# Mutations in a Nanobody Paired with a Peptidase A2 Domain-Containing Protein from Candidatus Pacearchaeota

The surface that the binder covers is formed mostly by strands and the loops beside them. Its centre is greasy, with an isoleucine, a valine, a proline and an exposed phenylalanine. Around this centre lie arginines and lysines, some on a short helix, so the rim is largely positive. The target is the Peptidase A2 domain-containing protein from Candidatus Pacearchaeota, and the binder is a nanobody, a single antibody domain. No binding was measured here: both the structures and the effects described are the computed output of a structure prediction model.

Target sequence: MEVYEFAGDLRVMAHFILRVEELSRFVPINAIVDTGSPITLIGPLDTKKMRISKIQLKKLDGRHKPVNIGGGKIKTKIIEKSKLKFGNEFEVEMPVEIPIEDEDNPTQPSLLGVDFMLTTKAKLFFDPHKKEAYFEIED

Starting binder sequence: QVQLQESGGGLVQAGGSLRLSCAASGNDLVGYGMGWYRQAPGKEREFVAGIFDSTTFLADSVKGRFTISRDNAKNTVYLQMNSLKPEDTAVYYCAAEDFEEGRLYWGQGTQVTVSS

A model of the two together, with the target as the first chain:
């Protein structure tokens, strides 16, 4: 993981490749590691890279109510089976969510949320003074 | 513009191996996502393998049998296919994607036929 300044704020960033079986694609994602988000969200700009057709989008289940991601509420569709690969050393299969496109926040970054940490049993270590961060995965 | 040329396809018996190559010209492949896709007759094109930087990704159907690699000095991506099965028979396409510009480039394809 990398720690760097984004828009004047210090961020913990994770780099992974997303693979969704239904889309027959892979997409490199740079996501903010966000303990304020209950979900892993693929932001609007990264979602465009996935090239989801209108037909594919209609087949996805949506949430009935917006999800709260720490900075606001957002309506999403759920991709139930996605593979997130972090380098060649670690991968996990888990749901991710994509926004139903919303003009109010077209630049929402991708987020690696608490659902990832629960699924992988990862512990986040973050030292902003040293600009260091990493996950420790038990078991 | 990126131009892609596949090679290394052919006829092979089940259990055999082939190595596909995808040579790029026009631009170097640094920063591109490279992938292999395949299309059998009457089926949709499906993902086989991908590589971005040094990170690789394989479809479940080929995991443990296929390996993707790249040689940046030769501007070439390879698909090593081992333990081939008749269901691997397809036209294999190389693809290059510039994720920043959103451009996707395809090769012309190379036929792989696996006989029993």
């Amino acid at each position: 993981m990398e720690v760097y300044e984004f828009a004047g704020d210090l961020r913990v960033m994770a780099h992974f490749i997303l693979r969704v079986e239904e889309l027959s694609r892979f997409v490199p994602i740079n996501a903010i590691v966000d303990t304020g988000s209950p979900i892993t969200l693929i932001g609007p700009l990264d979602t465009k890279k996935m090239r989801i057709s209108k037909i594919q989008l209609k087949k996805l289940d949506g949430r009935h109510k917006p999800v709260n991601i720490g900075g606001g509420k957002i309506k999403t569709k759920i991709i139930e089976k996605s593979k997130l690969k972090f380098g060649n050393e670690f991968e996990v299969e888990m749901p991710v969510e994509i926004p139903i496109e919303d003009e109010d926040n077209p630049t929402q970054p991708s987020l690696l949320g608490v659902d990832f940490m629960l699924t992988t049993k990862a512990k986040l270590f973050f030292d902003p003074h040293k600009k260091e961060a990493y996950f420790e995965i038990e078991d | 513009q990126v131009q892609l040329q596949e090679s290394g396809g052919g006829l092979v018996q089940a259990g055999g191996s082939l190595r596909l190559s995808c040579a790029a010209s026009g631009n170097d492949l640094v920063g591109y996502g490279m992938g292999w896709y395949r299309q059998a007759p009457g089926k949709e094109r499906e993902f086989v393998a991908g590589i971005f930087d040094s990170t690789t990704f394989l479809a479940d159907s080929v995991k443990g049998r296929f390996t993707i690699s790249r040689d940046n000095a030769k501007n070439t991506v390879y698909l090593q296919m081992n333990s081939l099965k008749p269901e691997d028979t397809a036209v294999y396409y190389c693809a290059a994607e510039d994720f920043e510009e959103g451009r996707l480039y395809w090769g012309q394809g190379t036929q792989v036929t696996v006989s029993s």

Residues are numbered sequentially along each chain, not by an antibody scheme. In the starting model, the binder's second CDR lies along the target's strands. Phe52 rests on the target's Ile17 and Pro28, Phe57 lies against Arg19, Lys83 and Lys85, and the backbones of Ser54 and Thr56 hydrogen-bond to Asn88. In the third CDR, Phe99 covers Phe26, Val27 and Pro28, while Glu97 forms salt bridges with Arg25 and Arg51. Framework residues contribute as well: Phe47 touches Phe26, Asp60 pairs with Lys83, and Lys63 pairs with Glu91.

Trial 1. The mutation is glycine 102 to leucine, in the third CDR. Gly102 has no side chain and meets the target only through a backbone hydrogen bond to Arg51. Introduce the leucine and what you get is a predicted improvement in binding. The backbone hydrogen bond remains, and Leu102 now lies against the target's Lys49, probably because its hydrophobic side chain can cover the carbon chain of the lysine. Leu102 is carried forward.

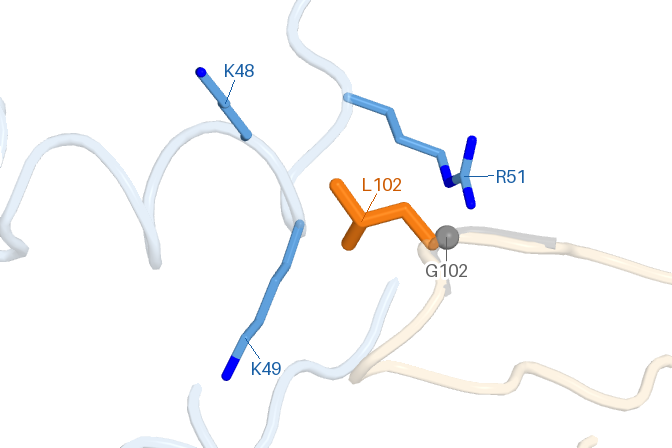
Close-up of glycine 102 to leucine, with the old side chain in gray, the new one in orange and the target's Lys48, Lys49 and Arg51 in blue. Only one of the repeated predictions is pictured each time, with dashes for its possible hydrogen bonds; the description keeps to bonds found in a majority of the models.

Trial 2. Two mutations in the second CDR are made together: phenylalanine 52 to tryptophan and phenylalanine 57 to tyrosine. Phe52 sits on the target's Ile17 and Pro28; Phe57 touches Ile17, Arg19, Phe26 and Lys85. The effect on predicted target engagement is a large reduction relative to the best design so far, which stands unchanged. The model gives no dependable placement for either new side chain. The larger tryptophan may not fit where Phe52 sat, but the pair cannot be separated.

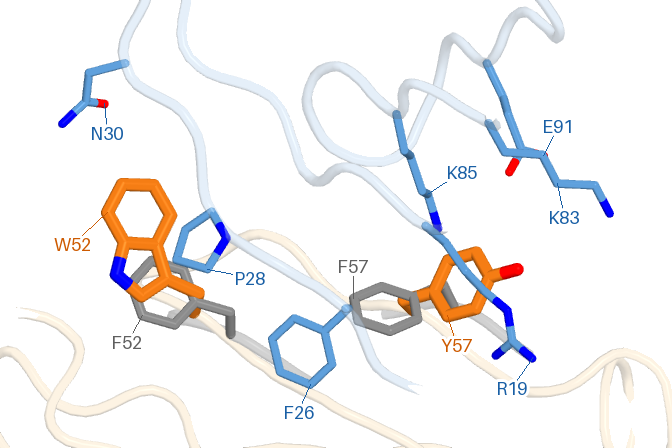
Close-up of phenylalanine 52 to tryptophan and phenylalanine 57 to tyrosine, with target residues including Arg19, Phe26, Pro28 and Lys85.

Trial 3. The mutation is serine 54 to histidine, in the second CDR. Ser54 reaches the target's Asn88 through its backbone. The mutation leaves the binder about equally good, by prediction, and it is not carried forward. His54 keeps the same backbone hydrogen bond, which likely explains the small effect, since that bond does not depend on the side chain. Elsewhere, Leu102 also comes to touch the target's Lys48.

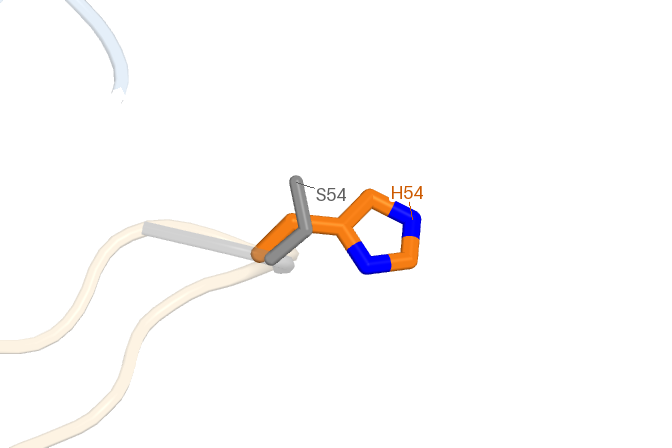
Close-up of serine 54 to histidine; no target residue is close enough to be drawn.

Trial 4. Three mutations are combined: phenylalanine 52 to tryptophan, threonine 56 to aspartate and phenylalanine 99 to valine. Phe52 covers the target's Ile17 and Pro28, the backbone of Thr56 hydrogen-bonds to Lys85 and Asn88, and Phe99 lies over Phe26, Val27, Pro28 and Lys49. Introduce all three and what you get is a large predicted decline in binding, so none is kept. The interface is no longer placed with confidence. Valine offers less surface than phenylalanine, which may contribute, though the trial cannot apportion the loss.

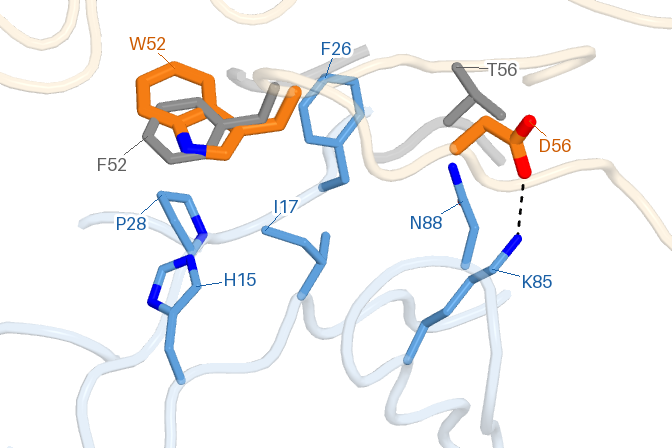
Close-up of phenylalanine 52 to tryptophan and threonine 56 to aspartate, with target residues including Ile17, Pro28, Lys85 and Asn88.

Trial 5. Two glycines change: glycine 35 to tyrosine, in the first CDR, and glycine 50 to aspartate, in the second. Gly35 has no steady contact with the target, and Gly50 only just reaches Phe26. The effect on predicted target engagement is a large reduction relative to the best design so far, which keeps both glycines. Neither replacement is placed reliably. Both add bulk where there was no side chain, a possible cause that the paired mutations leave unresolved.

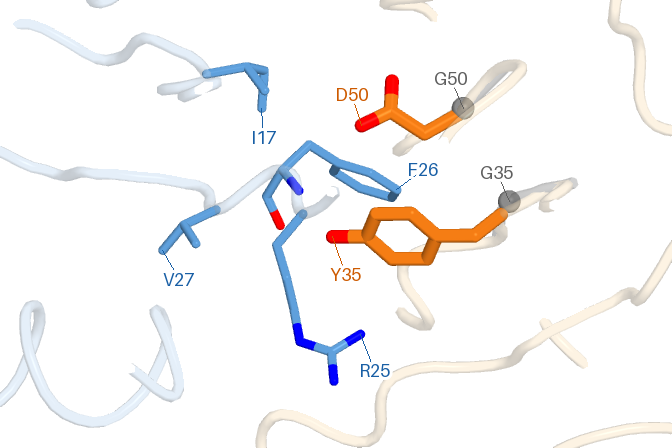
Close-up of glycine 35 to tyrosine and glycine 50 to aspartate, the variant laid onto the earlier design's pose, with the target's Ile17, Arg25, Phe26 and Val27.

Trial 6. Three mutations are made at once: glycine 35 to proline, phenylalanine 52 to alanine and leucine 102 to glutamine. Gly35 makes no steady contact, Phe52 covers the target's Ile17 and Pro28, and Leu102 lies on Lys49 while its backbone bonds to Arg51. Together they leave a much weaker binder, by prediction, and all three are dropped. No trustworthy interface remains to compare. Alanine and glutamine both reduce the hydrophobic surface, which may matter, but no single mutation can be blamed.

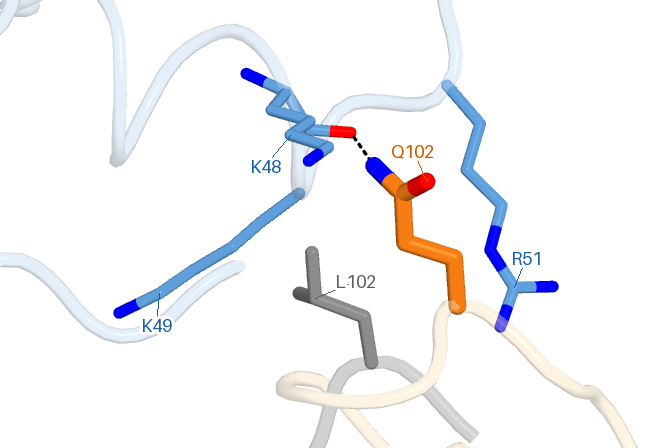
Close-up of leucine 102 to glutamine, with the target's Lys48, Lys49 and Arg51.

Trial 7. The mutations are glycine 33 to arginine, in the first CDR, and leucine 102 to phenylalanine, in the third. Gly33 sits at the edge of contact with the target's Phe26; Leu102 rests on Lys49 and bonds to Arg51 through its backbone. Introduce both and what you get is a large predicted decline in binding, and the best design so far is retained. The model finds no confident position for either residue. Arginine adds both bulk and positive charge near a largely positive surface, a plausible but unisolated cause.

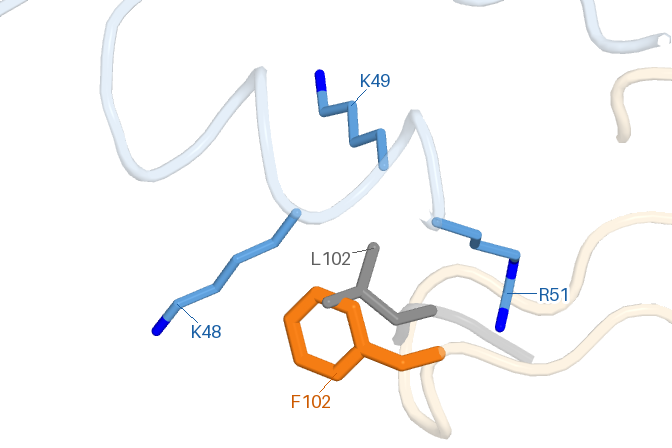
Close-up of leucine 102 to phenylalanine, the variant laid onto the earlier design's pose, with the target's Lys48, Lys49 and Arg51.

Trial 8. Two mutations in the second CDR are paired: phenylalanine 52 to leucine and serine 54 to glycine. Phe52 touches the target's Ile17 and Pro28, and the backbone of Ser54 bonds to Asn88. Predicted target engagement is comparable to that of the best design so far, and neither mutation is adopted. Leu52 still covers Ile17 and Pro28, and Gly54 keeps the backbone bond, although Phe99 loses its contact with Phe26. Leucine is also hydrophobic, which probably lets it serve in place of the ring.

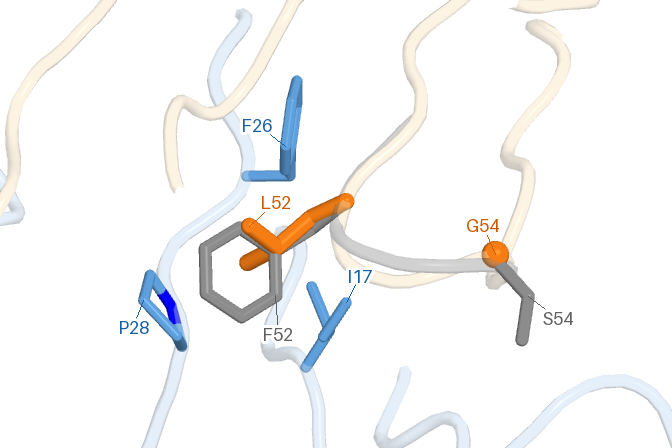
Close-up of phenylalanine 52 to leucine and serine 54 to glycine, with the target's Ile17, Phe26 and Pro28.

Trial 9. Two mutations in the third CDR are paired: phenylalanine 99 to tyrosine and leucine 104 to glutamate. Phe99 lies over the target's Phe26, Val27, Pro28 and Lys49, while Leu104 makes only marginal contact with Arg25 and Arg51. The pair leaves a stronger binder, by prediction, and both are carried forward with Leu102. Tyr99 keeps the earlier contacts and its side chain adds a hydrogen bond to the backbone of Phe26; Glu104 forms salt bridges with Arg25 and Arg51. The added polar and charged contacts likely help, but their shares are unknown.

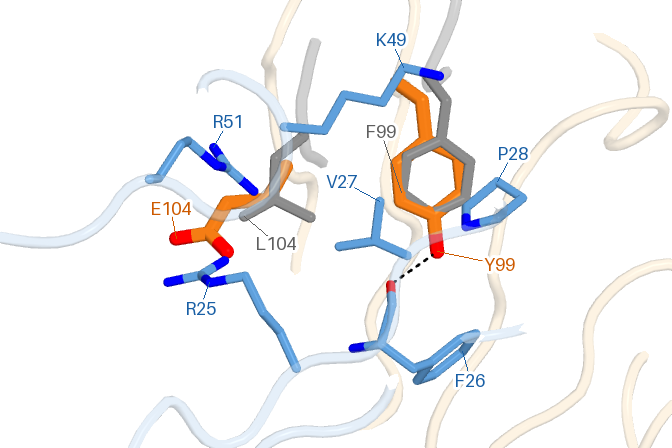
Close-up of phenylalanine 99 to tyrosine and leucine 104 to glutamate, with target residues including Arg25, Phe26, Pro28 and Arg51.

Trial 10. The mutations are phenylalanine 52 to glutamate and tyrosine 99 to histidine. Phe52 covers the target's Ile17 and Pro28; Tyr99 lies across Phe26, Val27, Pro28 and Lys49 and hydrogen-bonds to the backbone of Phe26. Introduce both and what you get is a large predicted decline in binding, so Phe52 and Tyr99 stay. Glu52 is still modelled beside Ile17 and Pro28, and His99 keeps the hydrogen bond but touches only Pro28 otherwise. A charged side chain against a greasy patch is a likely cost, though the smaller histidine may share it.

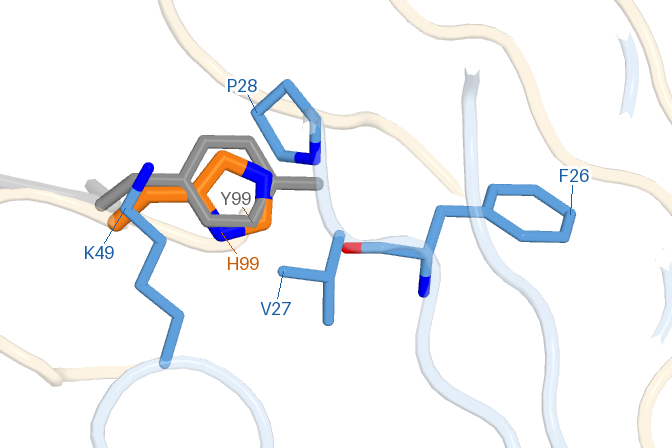
Close-up of tyrosine 99 to histidine, with the target's Phe26, Val27, Pro28 and Lys49.

Trial 11. The mutation is threonine 55 to isoleucine, in the second CDR. Thr55 touches the target's Ile17, Lys85 and Gly87. Predicted target engagement is comparable to that of the best design so far, which keeps its threonine. Ile55 retains Ile17 and Gly87 but no longer touches Lys85. The added hydrophobic surface may offset that lost contact.

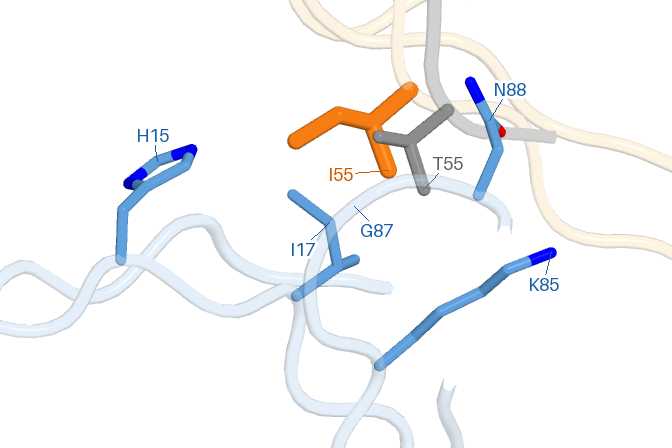
Close-up of threonine 55 to isoleucine, with target residues including Ile17, Lys85, Gly87 and Asn88.

Trial 12. The mutation is threonine 56 to methionine. The backbone of Thr56 hydrogen-bonds to the target's Lys85 and Asn88. The mutation leaves the binder about equally good, by prediction, and is not carried forward. Met56 makes the same two backbone hydrogen bonds, so the change of side chain probably has little to disturb.

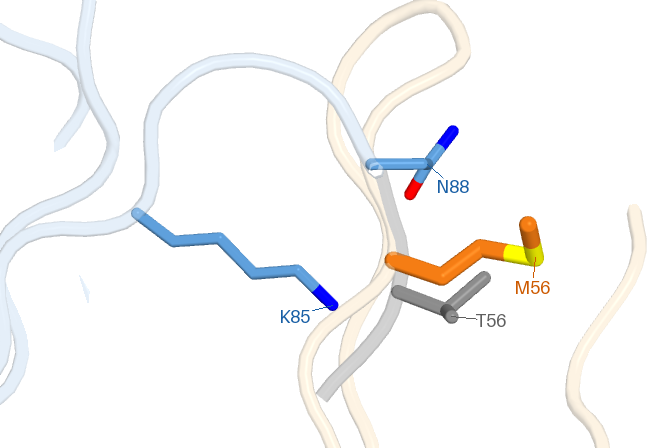
Close-up of threonine 56 to methionine, with the target's Lys85 and Asn88.

Trial 13. The mutation is glutamate 97 to phenylalanine, in the third CDR. Glu97 forms salt bridges with the target's Arg25 and Arg51. Introduce the phenylalanine and what you get is a predicted improvement in binding, and Phe97 joins the best design so far. The salt bridges from this position are gone, and Phe97 lies against the target's Phe26 instead. Contact between two hydrophobic, aromatic side chains probably outweighs the lost charge pairing.

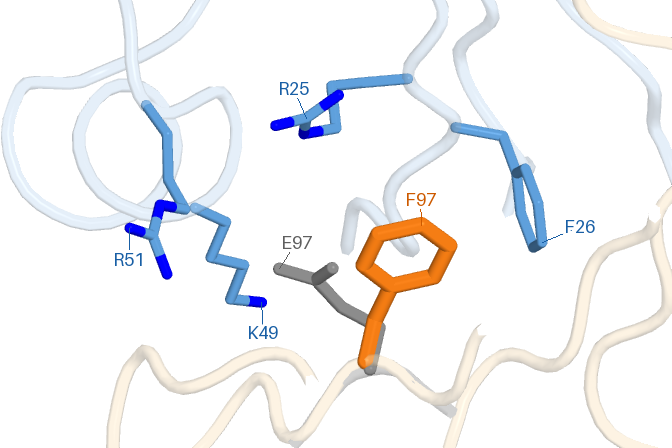
Close-up of glutamate 97 to phenylalanine, with the target's Arg25, Phe26, Lys49 and Arg51.

Trial 14. Two mutations in the second CDR are paired: isoleucine 51 to leucine and threonine 56 to valine. Ile51 has only a marginal contact with the target's Phe26, and the backbone of Thr56 bonds to Lys85 and Asn88. Predicted target engagement is reduced relative to the best design so far, and neither mutation is kept. Leu51 and Val56 reproduce the contacts of the residues they replace, so the contacts do not explain the decline.

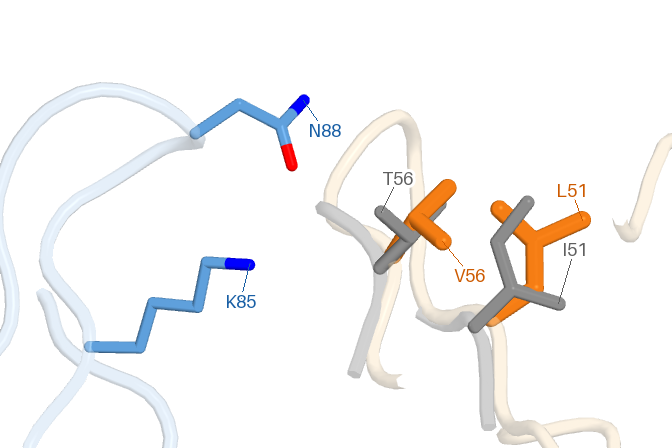
Close-up of isoleucine 51 to leucine and threonine 56 to valine, with the target's Lys85 and Asn88.

Trial 15. The mutations are phenylalanine 57 to lysine and tyrosine 99 to tryptophan. Phe57 touches the target's Ile17 and Arg19; Tyr99 covers Phe26, Val27, Pro28 and Lys49 and hydrogen-bonds to the backbone of Phe26. Together they leave a much weaker binder, by prediction, and both are dropped. Neither new residue has a reliable position. Lysine brings positive charge towards Arg19, a likely repulsion, but the larger tryptophan could be equally responsible.

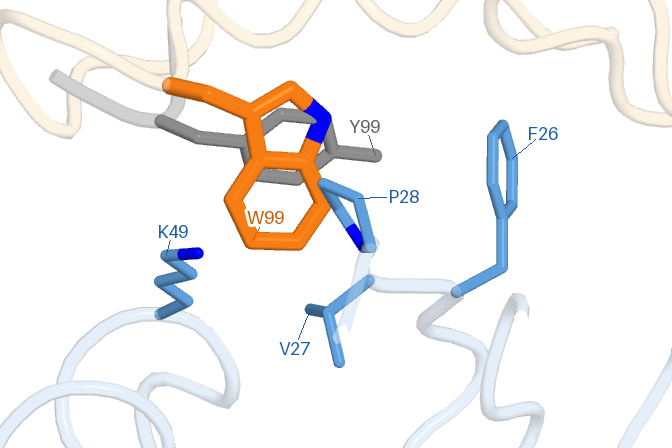
Close-up of tyrosine 99 to tryptophan, the variant laid onto the earlier design's pose, with the target's Phe26, Val27, Pro28 and Lys49.

Trial 16. The mutation is phenylalanine 52 to asparagine, tested alone. Phe52 rests on the target's Ile17 and Pro28. Introduce the asparagine and what you get is a predicted decline in binding, so Phe52 remains. Asn52 still touches both target residues, but a polar side chain is probably a poorer partner for this hydrophobic pair.

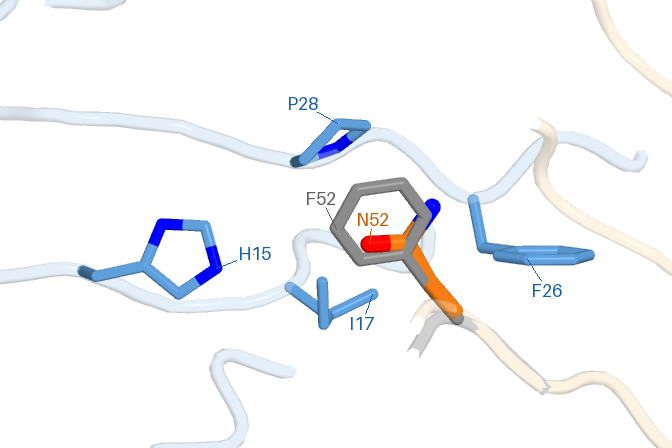
Close-up of phenylalanine 52 to asparagine, with target residues including Ile17, Phe26 and Pro28.

Trial 17. Three mutations in the second CDR are combined: serine 54 to aspartate, threonine 55 to valine and phenylalanine 57 to leucine. The backbone of Ser54 bonds to the target's Asn88, Thr55 touches Ile17, Lys85 and Gly87, and Phe57 lies on Ile17 and Arg19. Predicted target engagement is improved relative to the best design so far, and all three are carried forward. Asp54 keeps the backbone bond, Val55 keeps Ile17 and Gly87, and Leu57 adds Phe26 to its contacts. That extra hydrophobic contact may help, but the three contributions are not separated.

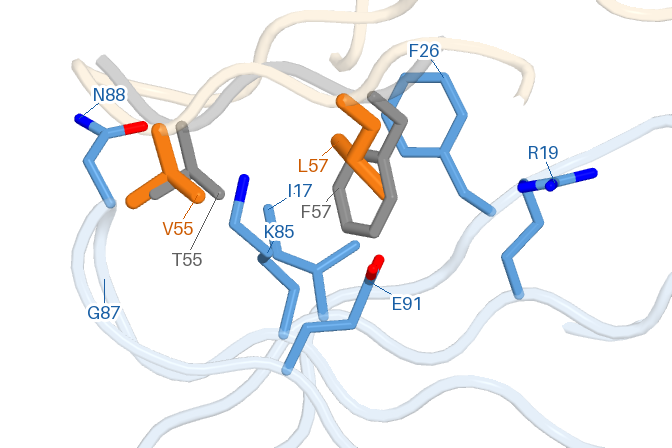
Close-up of threonine 55 to valine and phenylalanine 57 to leucine, with target residues including Ile17, Arg19, Phe26 and Gly87.

Trial 18. The mutation is phenylalanine 52 to tyrosine. Phe52 covers the target's Ile17 and Pro28. The mutation leaves the binder about equally good, by prediction, and Phe52 is retained. Tyr52 touches the same two residues, probably because it keeps the aromatic ring.

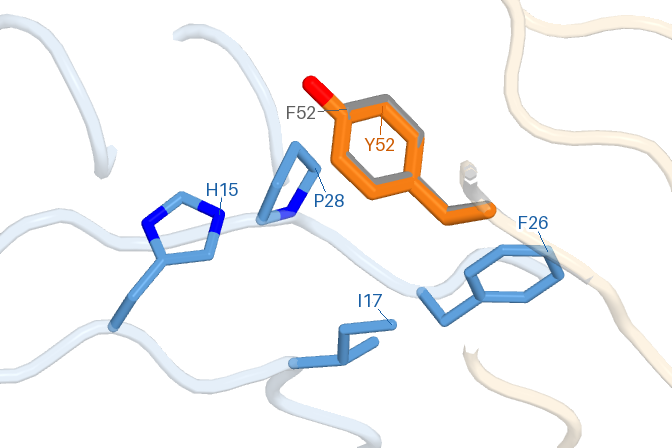
Close-up of phenylalanine 52 to tyrosine, with target residues including Ile17, Phe26 and Pro28.

The overall best is therefore the design from trial 17, which carries Asp54, Val55, Leu57, Phe97, Tyr99, Leu102 and Glu104. It is predicted to bind far better than the starting design, and its modelled interface is confident.

Final binder sequence: QVQLQESGGGLVQAGGSLRLSCAASGNDLVGYGMGWYRQAPGKEREFVAGIFDDVTLLADSVKGRFTISRDNAKNTVYLQMNSLKPEDTAVYYCAAFDYEELREYWGQGTQVTVSS

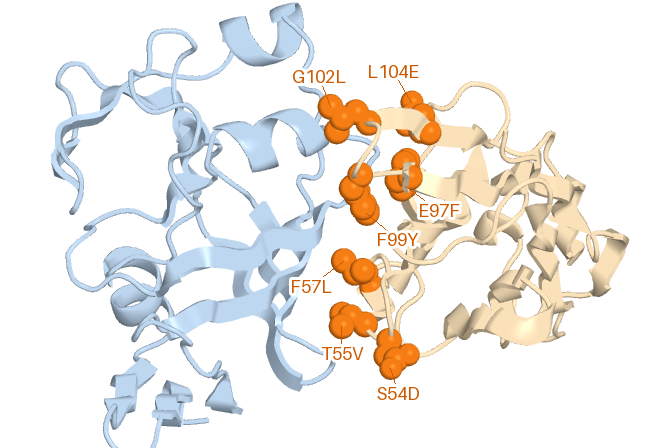
The whole final complex, with the target in pale blue, the binder in pale orange and the side chains that differ from the start as orange spheres.

What this target wants from a binder, as far as the predictions show, is a hydrophobic centre with negative charge placed at its positive rim. At position 52, over the target's Ile17 and Pro28, they favor phenylalanine, with tyrosine about equal and leucine equal when paired with Gly54. Asparagine alone is worse; alanine, glutamate and tryptophan appear only in combinations that fail badly. Position 97 favors phenylalanine against Phe26, and position 102 favors leucine beside the helix lysines.

Other preferences rest on combined mutations. Tyr99 and Glu104 improve the prediction together, as do Asp54, Val55 and Leu57. Position 54 tolerates several side chains because its contact comes from the backbone. Position 55 accepts threonine or isoleucine equally, and position 57 appears to suit a hydrophobic side chain. At position 56, threonine and methionine are equivalent, while valine and aspartate occur only in poorer combinations.

The predictions advise against filling Gly33, Gly35 or Gly50, although each was changed only alongside another residue. They also give no support for tryptophan at positions 52 or 99, again without an isolated test. Asp60 and Lys63, which pair with the target's Lys83 and Glu91, were never varied; keeping them is a reasonable default, not a tested conclusion.